# A nanobody against the ATP synthase epsilon chain

Target, the ATP synthase epsilon chain of Candidatus Pelagibacteraceae (possibly a single domain): MQVDIVTPEKVLFSEKDISMVTIPGIEGQMGILDNHLPVVTFLKPGVINIEKSENKYFFTTGGVVDFKNNSLSILCQEVFDVKDFSDKQINNLKERANKKLEDTNSTDHDIFISNALIDELNLLKTK

Starting nanobody (VHH): QVQLQESGGGLVQAGGSLRLSCAASGNTFSIFYMGWYRQAPGKEREFVAAIFLSGNALYADSVKGRFTISRDNAKNTVYLQMNSLKPEDTAVYYCASLLGAYWGQGTQVTVSS

Predicted starting complex, target first:
């Protein structure tokens, strides 16, 4: 299948002949295989695993996923190659999430996403 | 850089229809996900509908069955067909791409009772 990971700034990943991608779907972890049924879903914070000869890992803060016609598009506001994900970036994301938790205008969804983000970032810090 | 230009807003009676258009220009990855948001006076901006490059669409529950989003990939243009309009649909409608990273200027839709 064709796989694209896209941010507002750039196309972070674009390759064909990918056999499986594991995504942190809002309703649970999901594997998308070659010729999977069409799917549209939201992402919660977590790790995207692209399976090929050597796996690639990306951390997303959330986004949307579209699969149709053997093409997987993953659109993320913020996403990081795990190999290049610095402690400074992790701490900045935690600070922003904590501010969102303290904001009286935050929705139930905002609170859920912010807590999930902090939890997933803590797991990365333990390596 | 992405530029988004909305058109098609206006005044319409309840039960009527309008069709909004959004023309996009810029880099090709900005068109993977395009959609519509709206903001009524004194309210937060809310999601209305979005369409992927694949043609898959998402709708807010409040507009499902009444609004239809479509796209013409050759023109990089997204359309929102709004049927059975209600006074509650009165808002400024914004075209957006890439999860709200880019916004148009907005077009006013006013639904009179």
């Amino acid at each position: 299948m064709q796989v694209d990971i896209v941010t507002p700034e750039k196309v972070l990943f674009s390759e064909k002949d990918i056999s499986m991608v594991t995504i942190p779907g809002i309703e649970g972890q999901m594997g998308i295989l070659d010729n999977h049924l069409p799917v549209v879903t939201f992402l919660k914070p977590g790790v995207i695993n692209i399976e090929k000869s050597e796996n690639k890992y990306f951390f997303t803060t959330g986004g949307v996923v579209d699969f149709k016609n053997n093409s997987l598009s993953i659109l993320c506001q913020e996403v990081f190659d795990v190999k290049d994900f610095s402690d400074k970036q992790i701490n900045n994301l935690k600070e922003r999430a904590n501010k969102k938790l303290e904001d009286t205008n935050s929705t139930d969804h905002d609170i859920f996403i912010s807590n999930a983000l902090i939890d997933e970032l803590n797991l990365l810090k333990t390596k | 850089q992405v530029q988004l230009q909305e058109s098609g807003g206006g005044l319409v009676q309840a039960g009527g229809s309008l069709r909004l258009s959004c023309a996009a220009s810029g880099n090709t990855f900005s068109i993977f996900y395009m959609g519509w948001y709206r903001q009524a006076p004194g309210k937060e901006r809310e999601f209305v509908a979005a369409i992927f490059l694949s043609g898959n669409a998402l709708y807010a529950d409040s507009v499902k069955g009444r609004f239809t989003i479509s796209r013409d990939n050759a023109k990089n243009t997204v359309y929102l067909q709004m049927n059975s309009l209600k006074p509650e649909d009165t808002a400024v409608y914004y075209c957006a791409s890439l999860l709200g990273a880019y916004w148009g200027q907005g077009t006013q839709v006013t639904v009179s009772s």

The site lay mostly on the target's beta strands. Target Val6, Val40, Val64 and Leu75 formed a hydrophobic surface, bordered by Pro8 in a loop and by the charged Asp66 and Lys68. All three of the nanobody's CDR loops touched the site. Numbering is sequential along each chain and follows no antibody scheme.

All structures were computed, and outcomes came from interface scores, not from experiments. Each trial modified the incumbent, the best design so far, and was compared with it.

## The Pro8 loop and the Asp66 strand

Trial 1 made the change A101P in CDR3, where Ala101 rested against target Pro8. Predicted affinity was about the same, and the incumbent stayed. The proline had no steady target contact and binder Leu98 also left Pro8, but binder Phe29 reached it, which may have compensated.

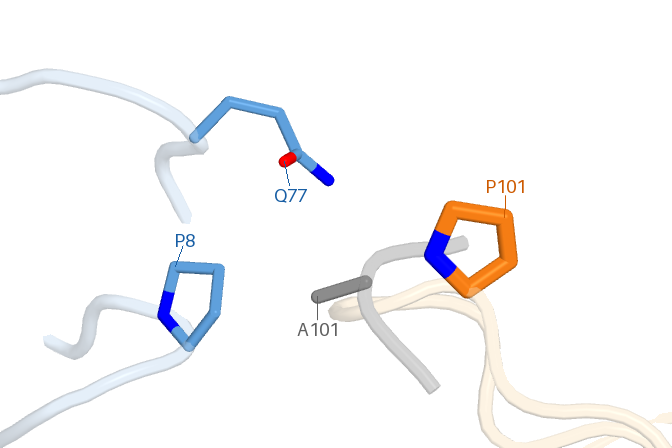
A101P near target Pro8 and Gln77, with the old side chain in gray, the new one in orange and target residues in blue. Each close-up shows one of several predicted models, with close polar atoms joined by dashes; only those that persist from model to model count as bonds in the text.

Trial 2 combined F29R/S54A. In CDR1, Phe29 lay against target Val6, Glu9, Lys10 and Val11, while Ser54 in CDR2 hydrogen-bonded to target Asp66 and touched Lys68. The variant was inferior by the score and could not be placed reliably. A charge on a partly hydrophobic patch, the missing hydroxyl, or both could have been responsible.

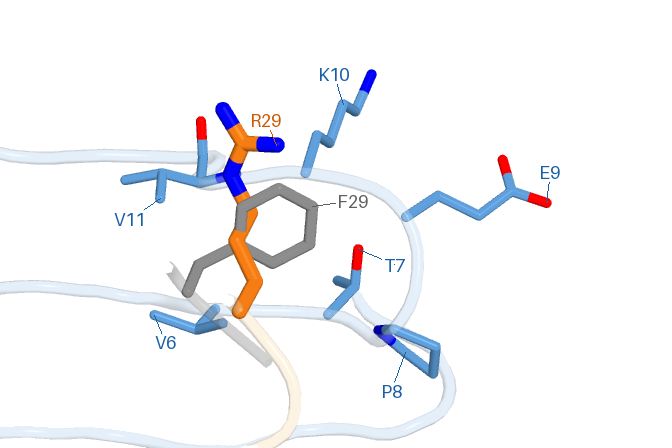
F29R beside the target stretch from Val6 to Val11.

Trial 3, A101F, returned to the alanine on target Pro8. Predicted affinity fell. No dependable pose emerged, though an aromatic ring may simply have been too bulky for this edge of the site.

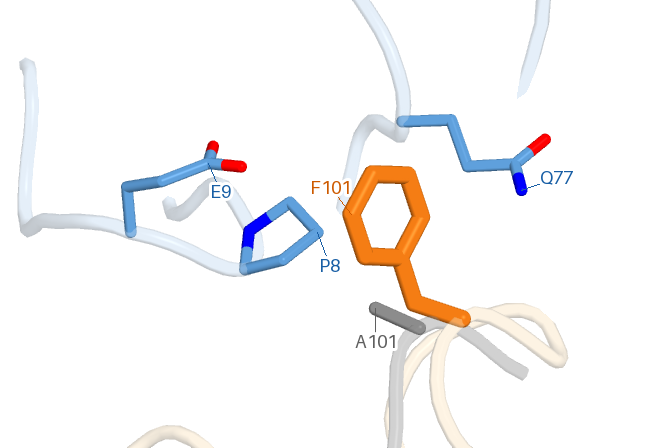
A101F with target Pro8, Glu9 and Gln77.

In trial 4, F52P replaced a CDR2 ring that covered target Val40, Val64, Val65, Asp66 and Leu75. The modelled interface deteriorated, leaving the binder's position uncertain. Proline offers much less surface and restricts the backbone, and either property could have hurt.

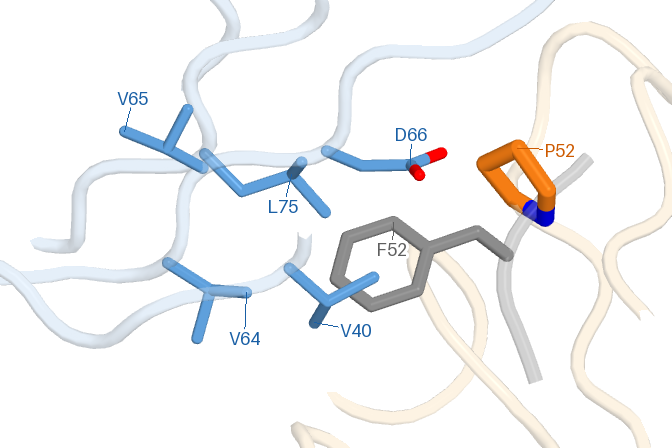
F52P with target Val40, Val64, Asp66 and Leu75.

Trial 5, F52M/N56K, changed the same ring together with CDR2 Asn56, which touched target Val40 and hydrogen-bonded to Asp66. By the score, the pair was inferior. Lysine might in principle pair with the aspartate, but there was no trustworthy pose to show this, and the effects of the two changes could not be separated.

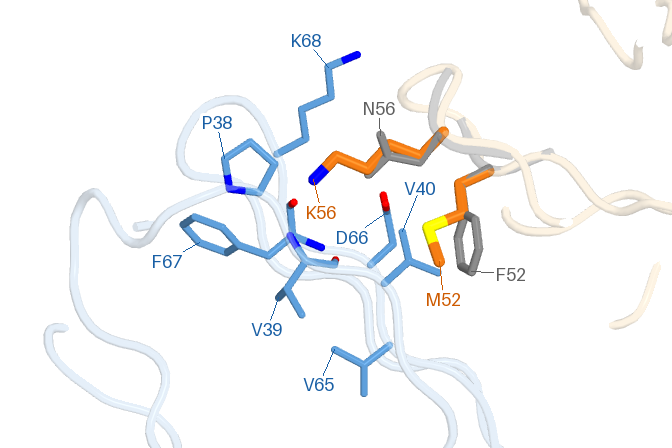
F52M/N56K laid onto the earlier design's pose, near target Val40, Asp66 and Lys68.

## CDR1 and CDR3 around Val6 and Pro8

Trial 6 introduced I31T at a CDR1 position with no steady target contact. Predicted affinity rose, and the variant became the incumbent. Thr31 made no steady contact either. Elsewhere, binder Phe32 traded target Val6 for Ser73, binder Leu58 gained target Thr41 and Val64, and binder Phe29 and Phe52 lost target Val11 and Leu75, respectively. These shifts did not clearly explain the gain.

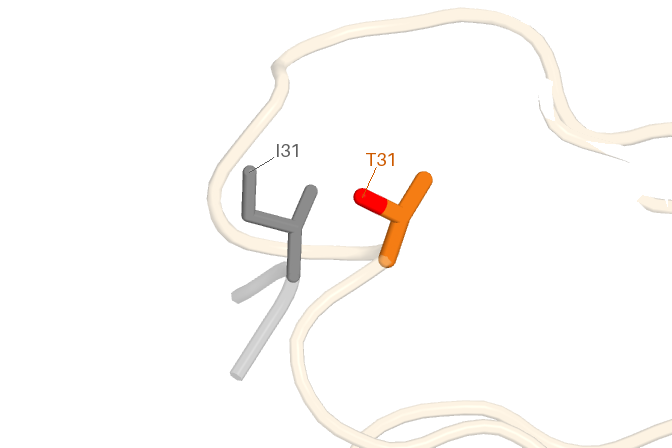
I31T, with no target residue close enough to be drawn.

Trial 7 tested F29I on a ring that by then rested on target Val6. The modelled interface deteriorated sharply. Ile29 touched target Lys10 and Val11 instead, and binder Phe47 lost target Phe42 among other rearrangements. The shorter, branched side chain probably could not reproduce the ring's fit.

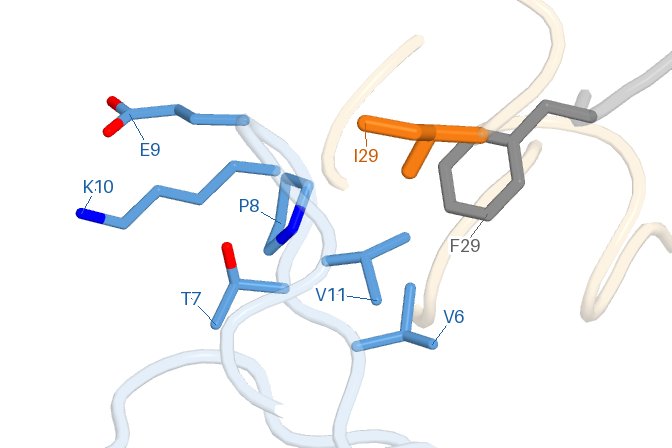
F29I with target Val6, Pro8, Lys10 and Val11.

Trial 8 joined L53K/L99F. Leu53 in CDR2 had no steady partner, while Leu99 in CDR3 met target Val64, Leu75, Cys76 and Gln77. The variant was superior by the score, and both changes were carried forward. Phe99 spread across target Pro8, Gly63, Leu75, Cys76 and Gln77, whereas Lys53 only grazed target Asp66. Binder Phe32 also gained target Asp4 and Val6, as binder Tyr33 left Val64 and Leu75. The larger ring may have filled space better and the lysine may have suited the acidic surroundings, but neither was tested alone.

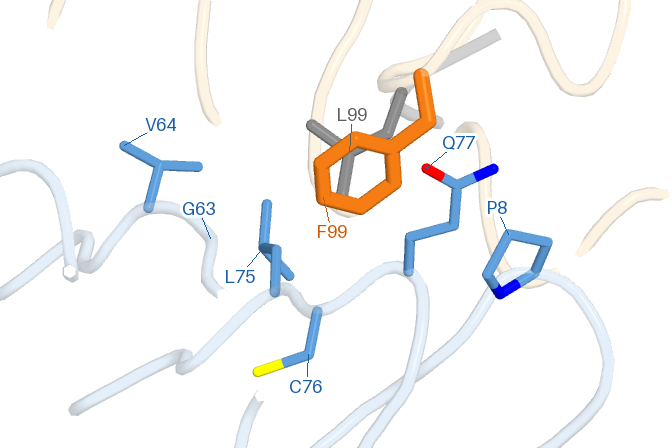
L99F among target Pro8, Gly63, Leu75, Cys76 and Gln77.

With A101S, trial 9 added a hydroxyl to the side chain on target Pro8. The score was essentially level, so alanine was kept. Serine held the same contact, suggesting that a small polar group fitted here but added little.

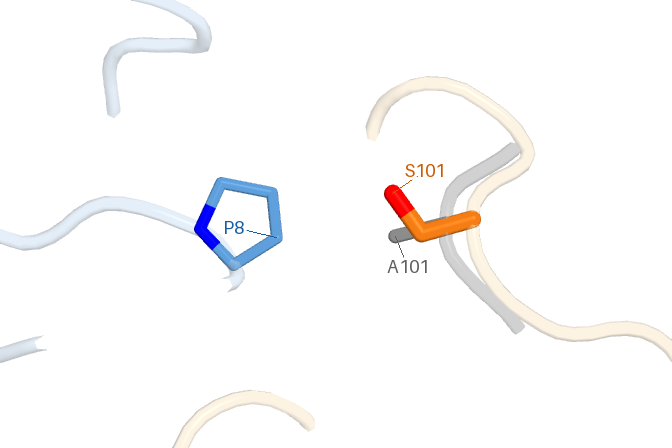
A101S next to target Pro8.

## The strand surface from Asp66 to Leu75

Trial 10 made F32L/F99I. Phe32 in CDR1 touched target Asp4, Val6, Ser73 and Leu75, and Phe99 occupied the patch around target Pro8, Gly63 and Leu75. Predicted affinity fell steeply, and the complex could not be modelled with confidence. Exchanging both rings for smaller aliphatic groups likely removed too much packing, though the share of each was unknown.

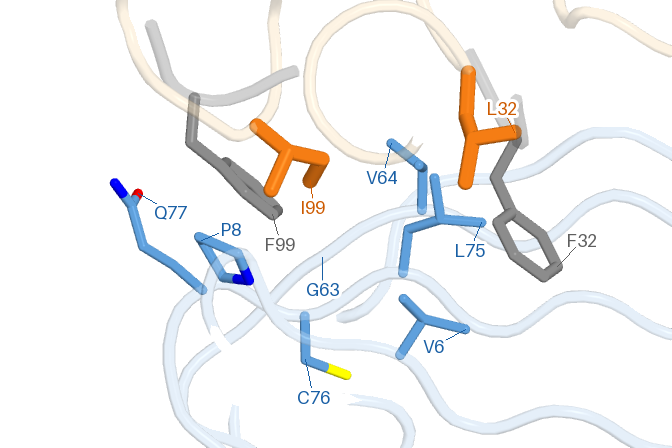
F32L/F99I with target Val6, Pro8, Leu75 and Gln77.

Trial 11, F52H/N56S, altered the ring on target Val40, Val64, Asp66 and Leu75, along with the asparagine that hydrogen-bonded to target Asp66 and the Phe67 backbone. The result was far inferior by the score and had no reliable pose. Histidine may have been too polar for the valines, or serine too short to keep the hydrogen bonds.

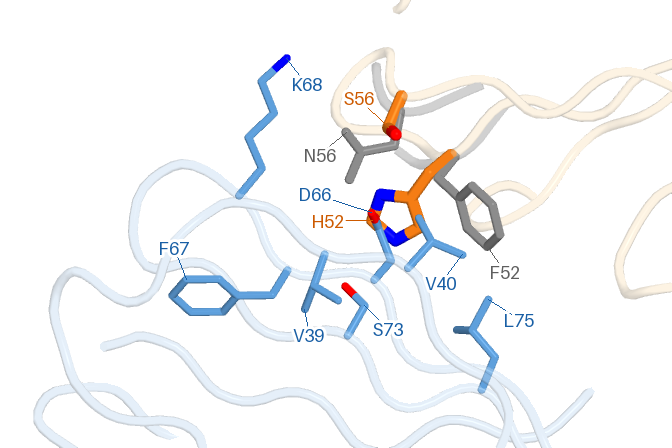
F52H/N56S laid onto the earlier design's pose, near target Val40, Asp66, Phe67 and Leu75.

In trial 12, S54Q lengthened a residue that touched target Lys68 and hydrogen-bonded to Asp66 through both its side chain and its backbone. The modelled interface deteriorated severely, with no convincing placement of the binder. Glutamine can also donate hydrogen bonds, so its length was the likelier problem in a spot where the backbone came so close to the target.

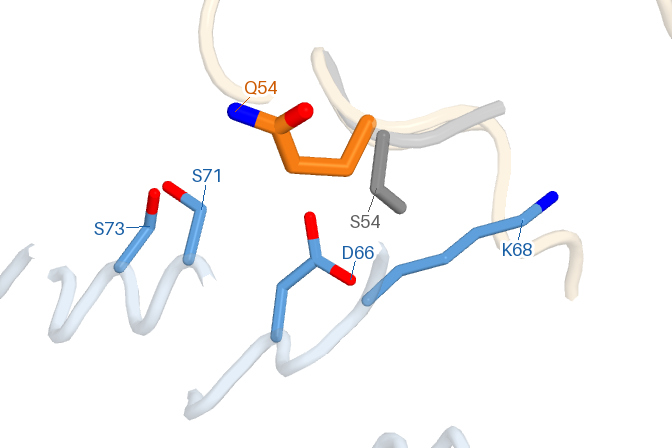
S54Q with target Asp66, Lys68, Ser71 and Ser73.

Trial 13 paired F52V/F99W, shrinking the side chain over target Val40 and Val64 and enlarging the one by target Pro8 and Gly63. A large fall in predicted affinity followed, and the pose was unresolved. Valine may have left a gap or tryptophan may have crowded its patch, so the trial did not rule out either change on its own.

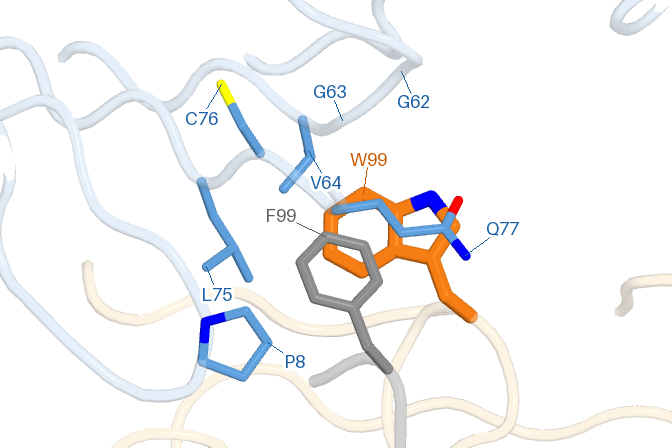
F99W with target Pro8, Gly62, Gly63, Leu75 and Gln77.

## CDR1 over Asp4, Val6 and Ser73

Trial 14 applied F32I to the ring spanning target Asp4, Val6, Ser73 and Leu75. By the score it was far inferior. Ile32 kept only Leu75. Farther off, binder Ser54 lost its backbone hydrogen bond to target Asp66, and binder Leu98 left target Val64 and Leu75. The ring therefore seemed to help seat the other loops as well as cover its own patch.

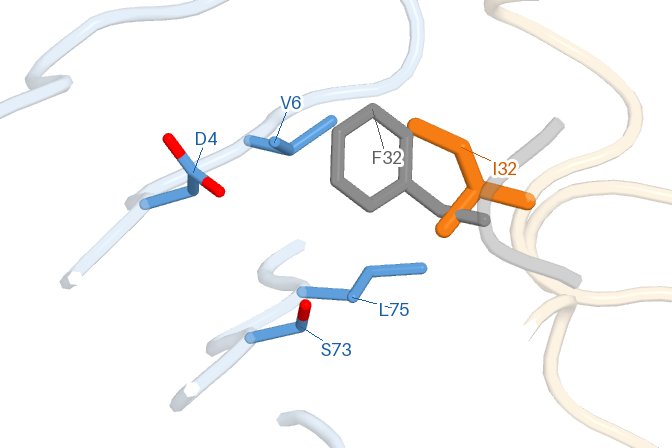
F32I with target Asp4, Val6, Ser73 and Leu75.

Trial 15 made F32Y at the same position, starting from the same contacts. The modelled interface improved, giving a new incumbent. Tyr32 preserved the ring's packing and added a hydrogen bond to target Asp4, although binder Phe52 lost target Leu75. Tyrosine probably suited this boundary because its ring covered hydrophobic residues while its hydroxyl reached the carboxylate.

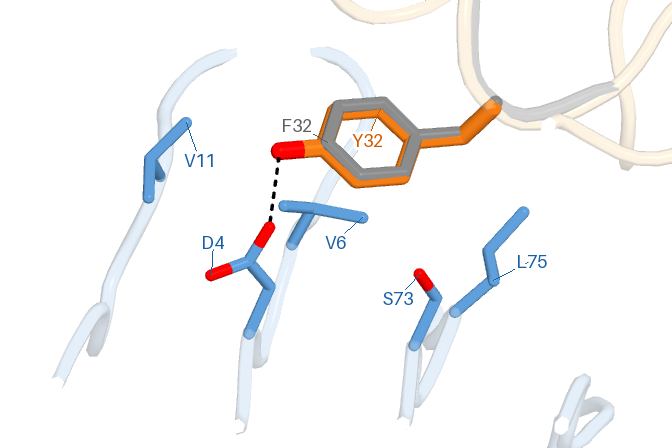
F32Y facing target Asp4, Val6, Val11, Ser73 and Leu75.

## The Gly63 and Val40 patches

Trial 16, F99G, removed the side chain lying on target Pro8, Gly63, Leu75, Cys76 and Gln77. Predicted affinity fell a long way. Gly99 merely brushed Gln77, and binder Ala101 lost target Pro8. Binder Tyr33 and Phe52 picked up target Leu75, which apparently could not make up for the emptied patch and a possibly looser CDR3.

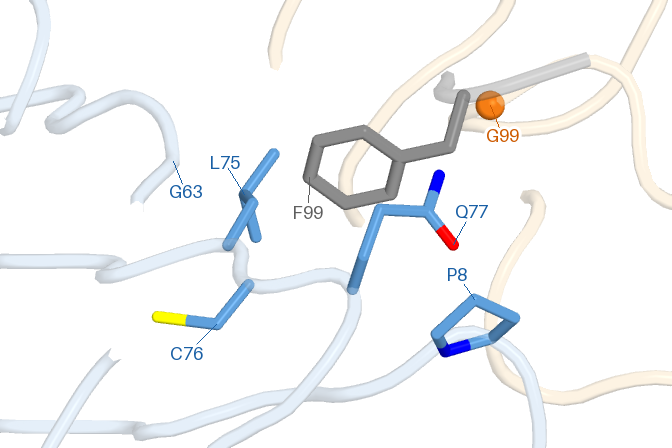
F99G with target Pro8, Gly63, Leu75, Cys76 and Gln77.

In trial 17, N56L replaced a residue that touched target Val40 and Lys68 and hydrogen-bonded to Asp66 and the Phe67 backbone. The modelled interface deteriorated greatly. Leu56 retained only the Val40 contact. Since leucine is of similar size but has no amide, the lost hydrogen bonds were the probable cause.

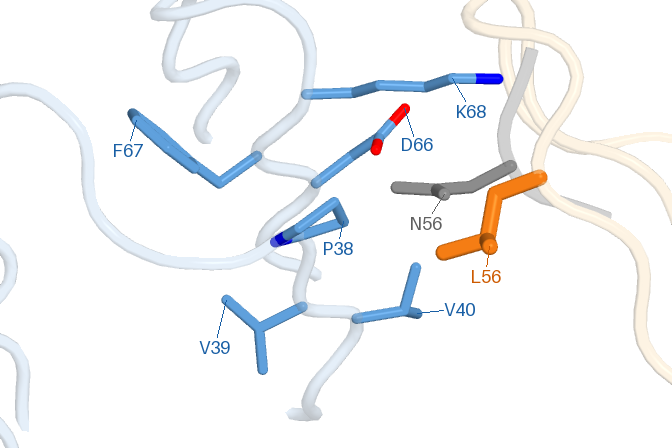
N56L with target Val40, Asp66, Phe67 and Lys68.

Trial 18, Y32F/F52L, took away the hydroxyl bonded to target Asp4 and the ring on target Val40, Val64 and Asp66. The variant proved far inferior by the score. Phe32 had no steady contact, Leu52 kept Val40 and Asp66 but missed Val64, and binder Lys53 lost a salt bridge to target Asp4. Phe32 had packed well in earlier designs, so its disengagement may have reflected the two changes acting together.

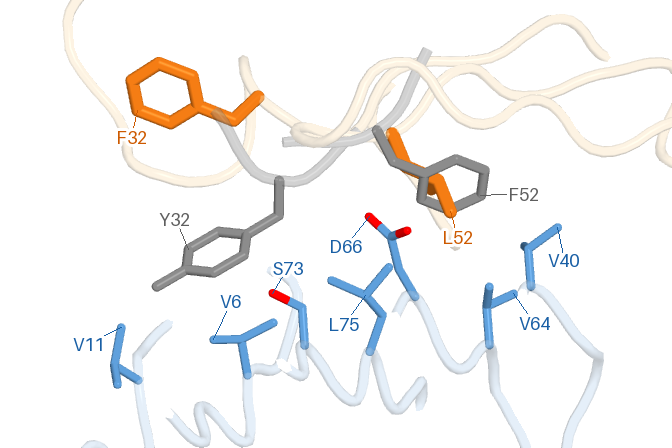
Y32F/F52L with target Val6, Val40, Val64, Asp66 and Leu75.

## The whole interface

The best design came from trial 15 and carried I31T/F32Y/L53K/L99F. It was far superior to the start by the score, and its interface was predicted with confidence.

Final nanobody: QVQLQESGGGLVQAGGSLRLSCAASGNTFSTYYMGWYRQAPGKEREFVAAIFKSGNALYADSVKGRFTISRDNAKNTVYLQMNSLKPEDTAVYYCASLFGAYWGQGTQVTVSS

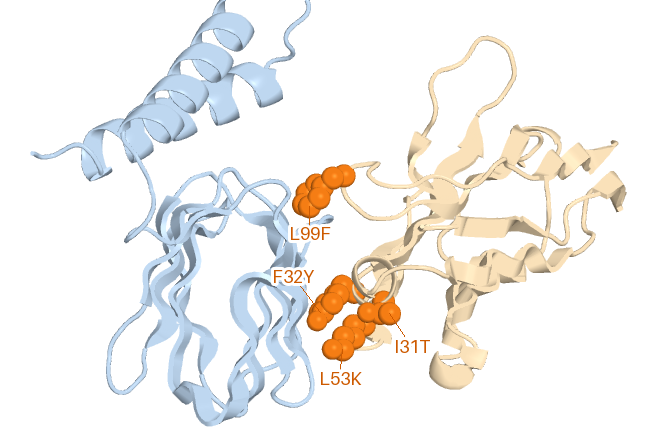
The final complex, with the target in pale blue, the binder in pale orange and side chains that differ from the start as orange spheres.

The predictions favored aromatic rings from all three CDRs across the target's hydrophobic surface. Binder Phe29 lay on target Val6, Thr7 and Pro8, and binder Tyr32 on target Val6, Ser73 and Leu75. Binder Phe52 covered target Val40 and Val64, while binder Phe99 filled the patch between target Pro8, Gly63 and Leu75 to Gln77.

At the acidic border, they favored well-matched polar groups on the binder: a short Ser54 and the Asn56 amide for target Asp66, and the Tyr32 hydroxyl for target Asp4. Binder Lys53 formed a salt bridge with Asp4 too, though its contribution was never isolated. Threonine was preferred to isoleucine at binder position 31 for no evident reason, and position 101 accepted alanine, serine or proline.

The predictions argued against isoleucine at binder positions 29 and 32, proline at 52, glycine at 99, a long side chain at 54, a nonpolar one at 56 and a bulky ring at 101. Every other replacement of Phe52 or Phe99 also lowered predicted affinity, although always alongside a second change, so phenylalanine remained the best-supported choice at both.